A proline in a loop, near a helix bearing tryptophan, marks this site on an AlpA family phage regulatory protein from Bradyrhizobium. The binder is a helical miniprotein of 94 residues. No design here was made or assayed; all structures and outcomes are computed.

Target: MLSEKQVLAIVPVSRTTLFRMQKAGRFPRLTNISPNRRVWFESDIIGWQNEIDGRGRGRLNHLRRSKS

Starting binder: SLAGFSRPQRLALRRSATSYAVIVMEALDDDEPDTPASLERKRAFARQMRREMIDFYRRLLPPGQFAGKERAVRAVFRREFRRIDRRIRELRAQ

Each variant is built from and compared with the reference, the best design so far. Replaced residues are the binder's, and the partners they touch are the target's.

## Variant 1

What follows from glutamine in place of Ser19 and phenylalanine in place of Tyr20? Ser19 touches Ile52 and hydrogen-bonds to Asp53; Tyr20 meets Pro12, Trp48 and Ile52 and hydrogen-bonds to Gln49.

Prediction: Binding is far less likely, with no reliable pose. The lost hydroxyls or glutamine's extra length may be responsible.

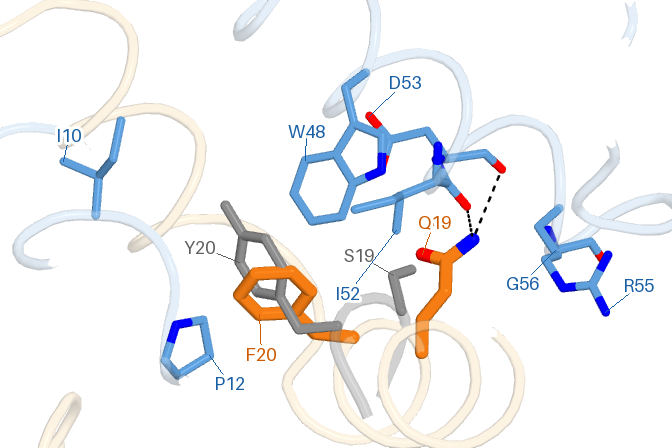
Replacements at 19 and 20 near target Trp48 and Ile52, with old side chains gray, new ones orange and target residues blue. The close-ups each come from a single predicted structure, whose polar contacts are dashed; the discussion ignores those that don't recur across predictions.

## Variant 2

How does leucine in place of Arg15 fare? This loop arginine hydrogen-bonds to Gln49 and Asn50 and forms a salt bridge with Asp53.

Prediction: Predicted affinity increases, and this becomes the reference. Leucine lies against Trp48, Gln49, Ile52 and Asp53. Covering nonpolar surface probably outweighs polar bonds that must compete with water.

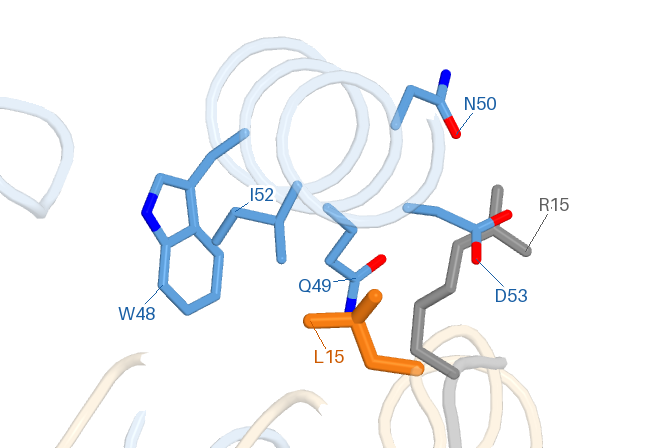
Leucine at 15 near target Trp48 and Ile52.

## Variant 3

What about isoleucine in place of Ser19, glycine in place of Tyr57, alanine in place of Glu80 and lysine in place of Arg83? Ser19 grazes Ile52 and Tyr57 touches Pro12; the others lack steady partners.

Prediction: A weaker binder is expected. Ile19 reaches Trp48, Gln49, Ile52 and Asp53, but the pose shifts and binder Leu15 loses the last two. Crowding, or the vacancy beside Pro12, could explain the decline.

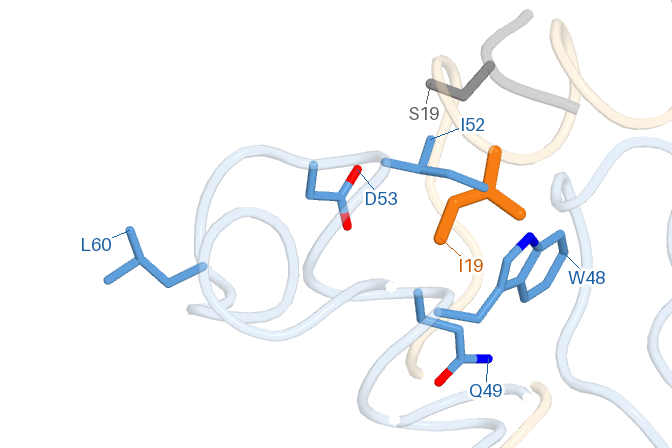
Isoleucine at 19 near target Trp48 and Asp53.

## Variant 4

Does alanine in place of Thr18 matter? This second-helix threonine has no steady partner.

Prediction: Predicted affinity is about the same, and the reference stays. Alanine also finds no partner.

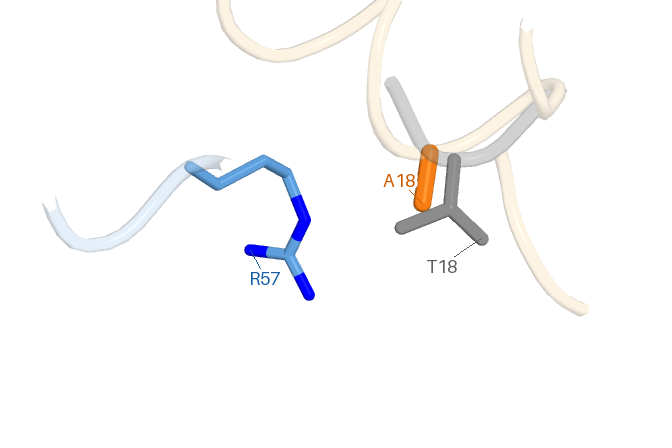
Alanine at 18 near target Arg57.

## Variant 5

What comes of lysine in place of Tyr20 and tryptophan in place of Asp29? Tyr20 touches Pro12, Trp48 and Gln49; Asp29, in a loop, holds no steady contact.

Prediction: The model makes binding far less likely and cannot settle on a complex. A charge may suit these nonpolar rings poorly, though tryptophan could share the blame.

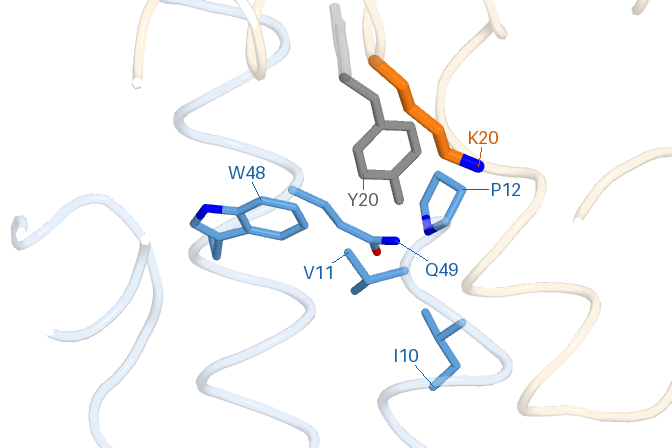
Lysine at 20 near target Pro12 and Trp48.

## Variant 6

How about leucine in place of Arg7, arginine in place of Leu15, leucine in place of Met25 and glutamate in place of Asp29? Arg7 pairs with Glu42, and Leu15 covers the patch around Trp48; the others lack partners.

Prediction: Predicted affinity decreases. The Glu42 salt bridge disappears, and Arg15 touches only Gln49. This fits the earlier preference for leucine at 15, without isolating it.

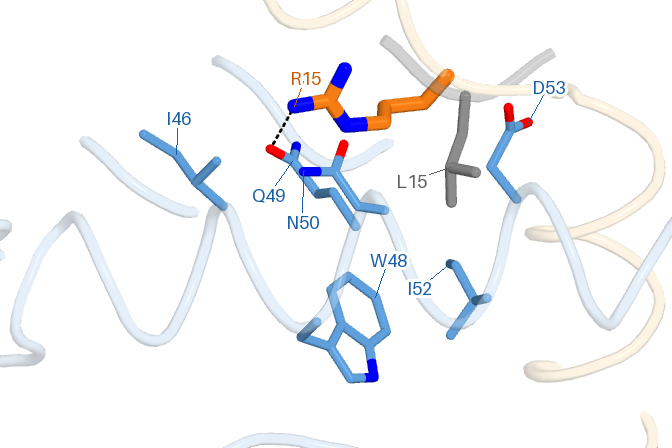
Arginine at 15 near target Trp48 and Gln49.

## Variant 7

What happens with glycine in place of Ala27 and arginine in place of Glu52? Ala27 rests on Met21, and Glu52 hydrogen-bonds to Ser14.

Prediction: A much weaker binder is expected, without a dependable pose. Glycine can loosen a helix, and arginine cannot accept hydrogen bonds as glutamate does; either might matter.

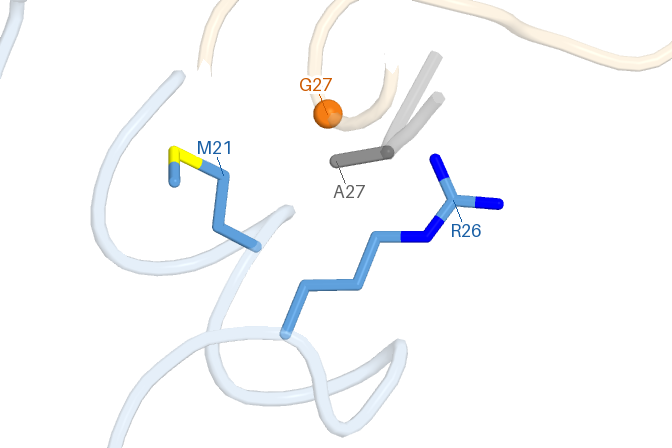
Glycine at 27 near target Met21 and Arg26.

## Variant 8

What does glutamate in place of Met25 do? This second-helix methionine makes no steady contact.

Prediction: Predicted affinity hardly moves, so the reference stands. Glutamate pairs with Arg59, but the pose shifts, and binder Leu15 trades Ile52 and Asp53 for Pro12. Gains and losses may cancel.

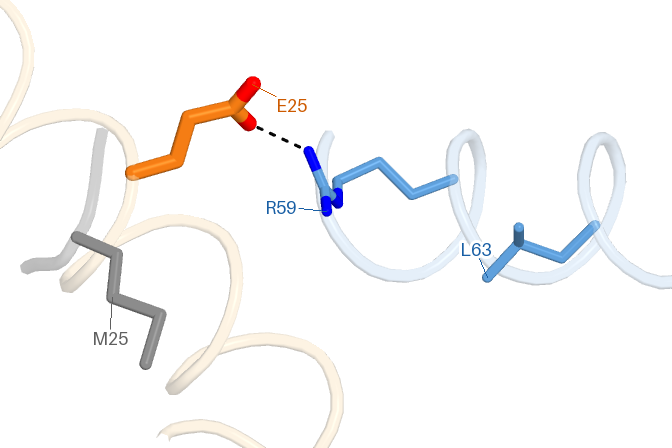
Glutamate at 25 near target Arg59.

## Variant 9

What results from leucine in place of Arg7, methionine in place of Ile23, glutamate in place of Met25 and leucine in place of Ala46? Arg7 pairs with Glu42 and Ile23 touches Ile52; the others lack partners.

Prediction: Binding becomes far less likely, with no credible pose. Glu25 alone is tolerated, so suspicion falls on the lost salt bridge or altered packing at 23 or 46.

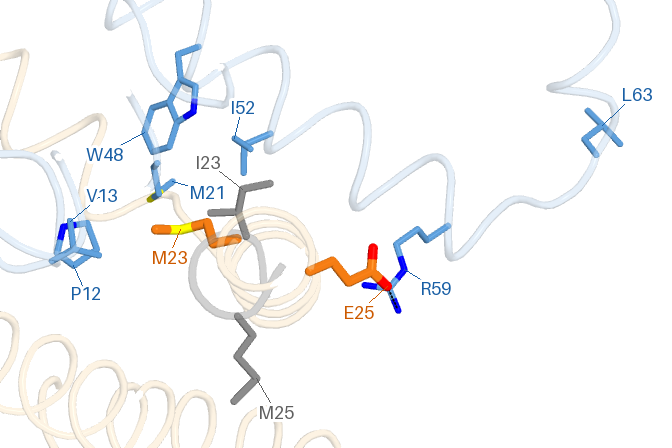
Methionine at 23 and glutamate at 25 near target Ile52 and Arg59.

## Variant 10

What if alanine in place of Thr18 accompanies glutamate in place of Met25? Neither old residue has a steady partner.

Prediction: A stronger binder is expected, and it becomes the reference. Ala18 meets Gly56, Glu25 pairs with Arg59, and binder Ser16 and Ser19 hydrogen-bond to Asp53. Neither replacement helps alone; perhaps the smaller alanine lets the helix settle closer once the salt bridge forms.

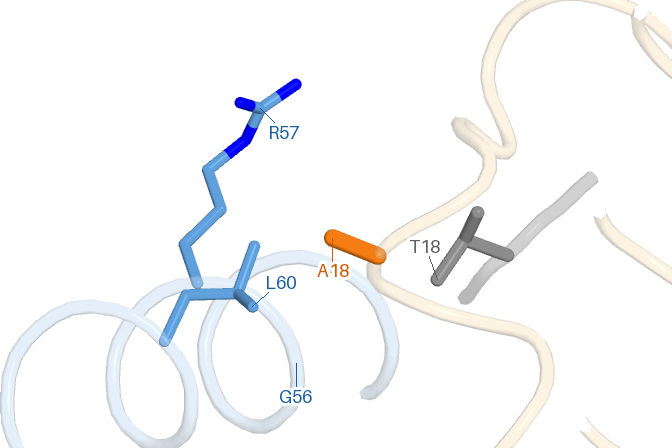
Alanine at 18 near target Gly56.

## Variant 11

How does serine in place of Met53 perform? From the third helix, the methionine touches Pro12.

Prediction: Predicted affinity decreases sharply, and no trustworthy pose emerges. Small, polar serine probably leaves the proline ring uncovered and may loosen the binder's own packing.

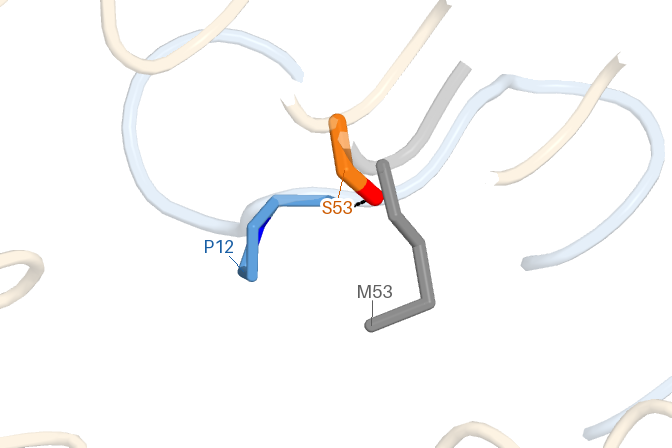
Serine at 53 near target Pro12.

## Variant 12

What is the effect of aspartate in place of Glu26 and alanine in place of Asp29? Both touch target Arg26; Glu26 forms a salt bridge with Arg55, and Asp29 with Arg26.

Prediction: Binding is more likely, by the model, making this the reference. Asp26 pairs with both arginines, while Ala29 only brushes Arg26. One well-placed carboxylate may suffice, though the two replacements cannot be credited separately.

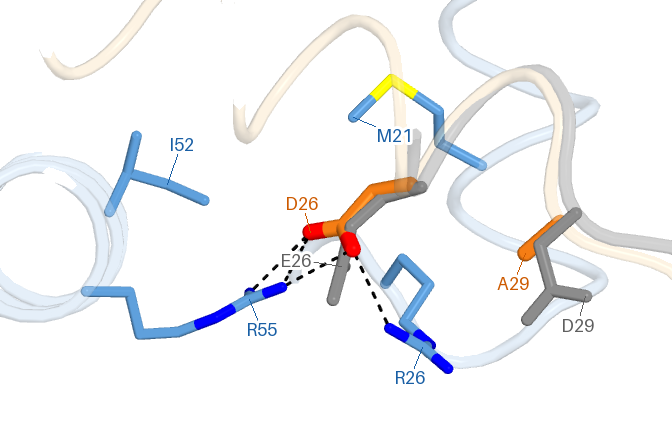
Aspartate at 26 and alanine at 29 near target Arg26 and Arg55.

## Variant 13

What about tryptophan in place of Ser19 and valine in place of Tyr57? Ser19 touches Ile52, and Tyr57 touches Pro12.

Prediction: A far weaker binder is expected. Trp19 spreads across Pro12, Trp48, Gln49, Ile52 and Asp53, but Val57 loses Pro12, and binder Leu11 and Arg14 lose their hydrogen bonds to Gln49. The large ring may displace useful contacts.

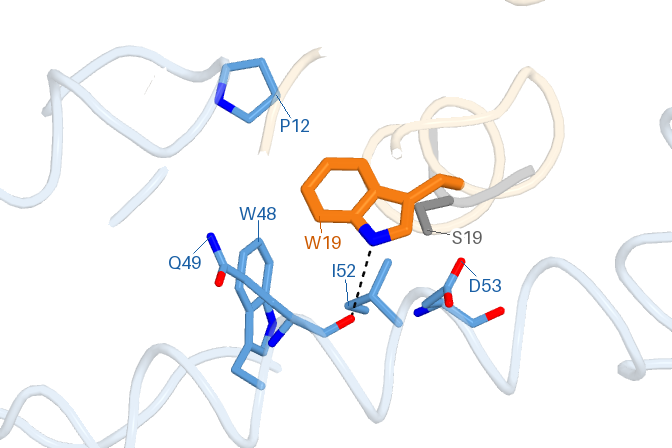
Tryptophan at 19 near target Trp48 and Gln49.

## Variant 14

What follows from glutamate in place of Ala37, phenylalanine in place of Met53, aspartate in place of Gln65 and aspartate in place of Ala72? Only Met53 reaches the target, now just grazing Pro12.

Prediction: Predicted affinity increases, and the reference moves here. Phe53 sits against Pro12, plausibly because aromatic faces suit proline rings. The new acids make no steady contact but could still contribute near this arginine-rich target.

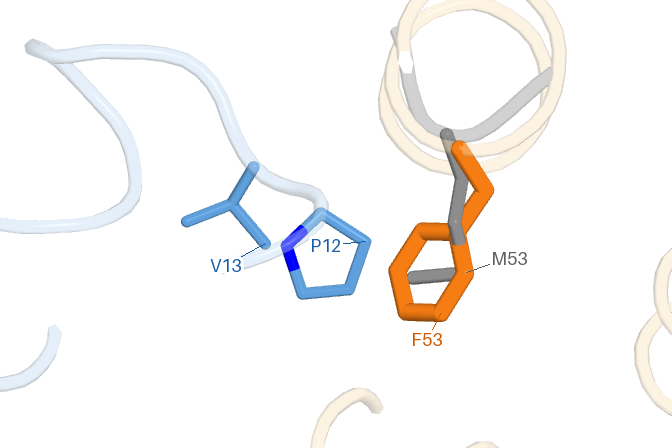
Phenylalanine at 53 near target Pro12 and Val13.

## Variant 15

How do alanine in place of Val22 and histidine in place of Lys69 fare? Val22 touches Ile52 and Arg55; Lys69 has no partner.

Prediction: Binding is less likely, by the model. Ala22 keeps Ile52 but loses Arg55, and His69 makes no steady contact. Thinner packing at 22 is a plausible cause.

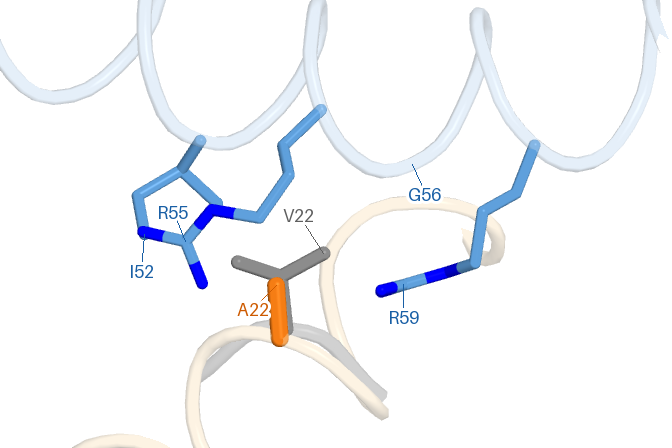
Alanine at 22 near target Ile52 and Arg55.

## Variant 16

What comes of serine in place of Leu15, tryptophan in place of Ala21, lysine in place of Val22 and glutamine in place of Phe56? Leu15 touches Pro12, Trp48 and Gln49; Ala21 grazes Arg59; Val22 meets Ile52 and Arg55; Phe56 spans Ala9 through Pro12.

Prediction: Predicted affinity falls steeply, and the pose is unresolved. Three nonpolar contact residues turn polar together, probably stripping away much of the packing.

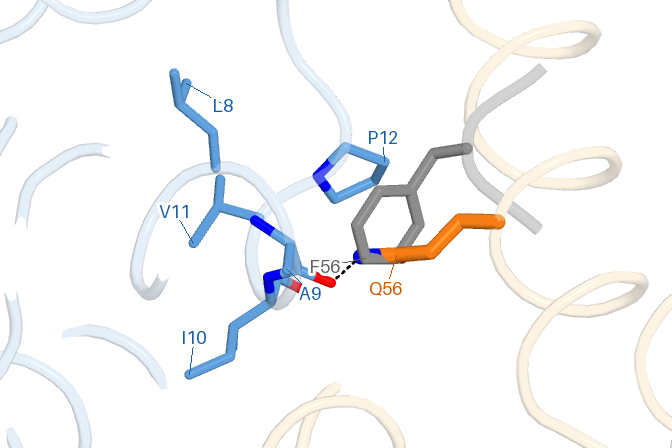
Glutamine at 56 near target Ala9 through Pro12.

## Variant 17

What happens with alanine in place of Leu39 and histidine in place of Phe56? Leu39 has no target partner; Phe56 covers Ala9 through Pro12.

Prediction: The model finds binding much less likely and offers no firm pose. Histidine's polar ring may suit this nonpolar stretch poorly, though losing Leu39 could also affect the fold.

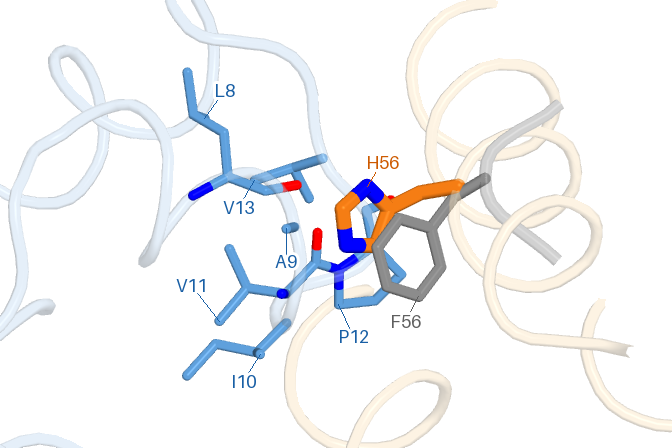
Histidine at 56, overlaid on the reference pose, near target Ile10 and Pro12.

## Variant 18

What about arginine in place of Leu11, methionine in place of Ala12, phenylalanine in place of Ile23 and glutamate in place of Asp26? Leu11 touches Ile10, Ile46 and Gln49; Ala12 meets Ile10; Ile23 contacts Met21, Trp48 and Ile52; Asp26 pairs with Arg26 and Arg55.

Prediction: A much weaker binder is expected, with no convincing complex. All four side chains grow, so crowding is plausible, as is a cost for placing charge between isoleucines.

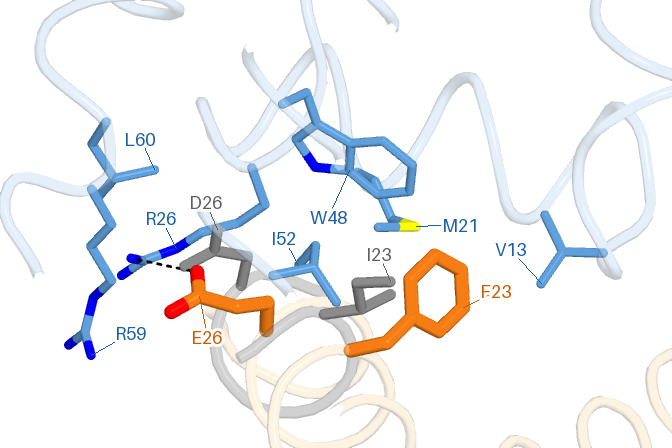
Phenylalanine at 23 and glutamate at 26 near target Trp48 and Arg26.

## Variant 19

What results from leucine in place of Phe45 and isoleucine in place of Phe56? Phe45 touches Thr17 and Arg20; Phe56 covers Ala9 through Pro12.

Prediction: Predicted affinity decreases greatly. Leu45 only skims Arg20, Ile56 keeps just Ala9 and Pro12, and binder Met49 loses Thr17. Nonpolar character seems insufficient without the breadth of at least one ring.

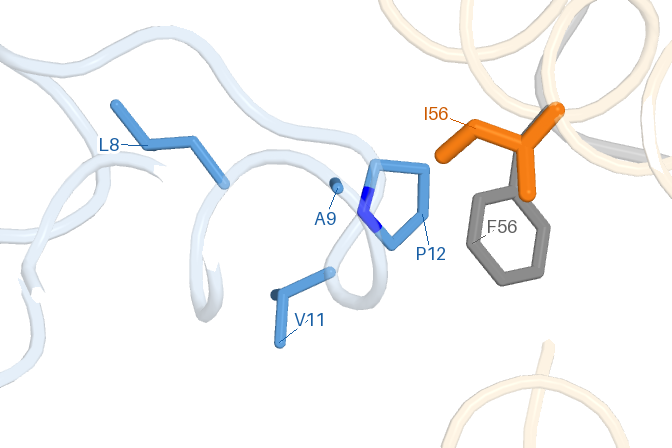
Isoleucine at 56 near target Ala9 and Pro12, with the old binder overlaid on the new pose.

## What the target wants

The best design is variant 14, which carries forward the replacements of variants 2, 10 and 12. It is expected to be a far stronger binder than the start, and its interface is modelled with confidence.

Final binder: SLAGFSRPQRLALRLSAASYAVIVEDALADDEPDTPESLERKRAFARQMRREFIDFYRRLLPPGDFAGKERDVRAVFRREFRRIDRRIRELRAQ

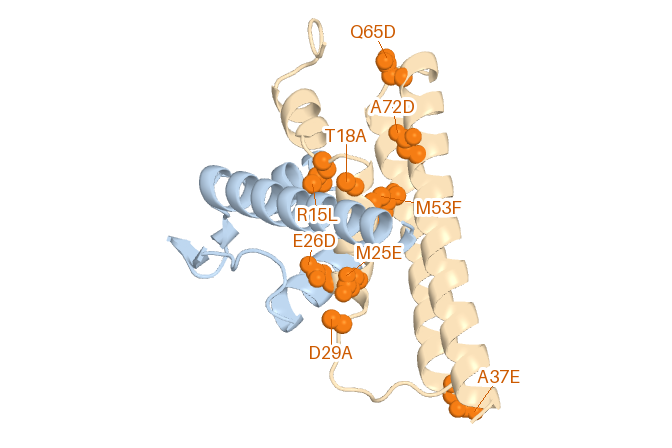
The final complex, with target pale blue, binder pale orange and changed side chains as orange spheres.

The predictions favor aromatic cover for the target's Ala9 to Pro12 stretch, supplied by binder Phe53, Phe56 and Tyr57. Around target Trp48 and Ile52, they favor medium-sized nonpolar side chains: binder Leu15, Val22 and Ile23. Binder Leu11 and Phe45 extend the packing, while Ala18 and Ser19 stay small.

Polar partners complete the modelled interface: binder Arg7 with target Glu42, Arg14 with Gln49 and Asn50, Glu52 with Ser14 and Thr17, and Asp26 with Arg26 and Arg55. Glu25 helps only alongside Ala18, and its salt bridge is absent from the final model.

The predictions argue against serine at 53 and arginine at 15. More tentatively, since these changes come in groups, they discourage bulk at 19, replacing Tyr20, shrinking 22 or 57, and giving up phenylalanine at 56.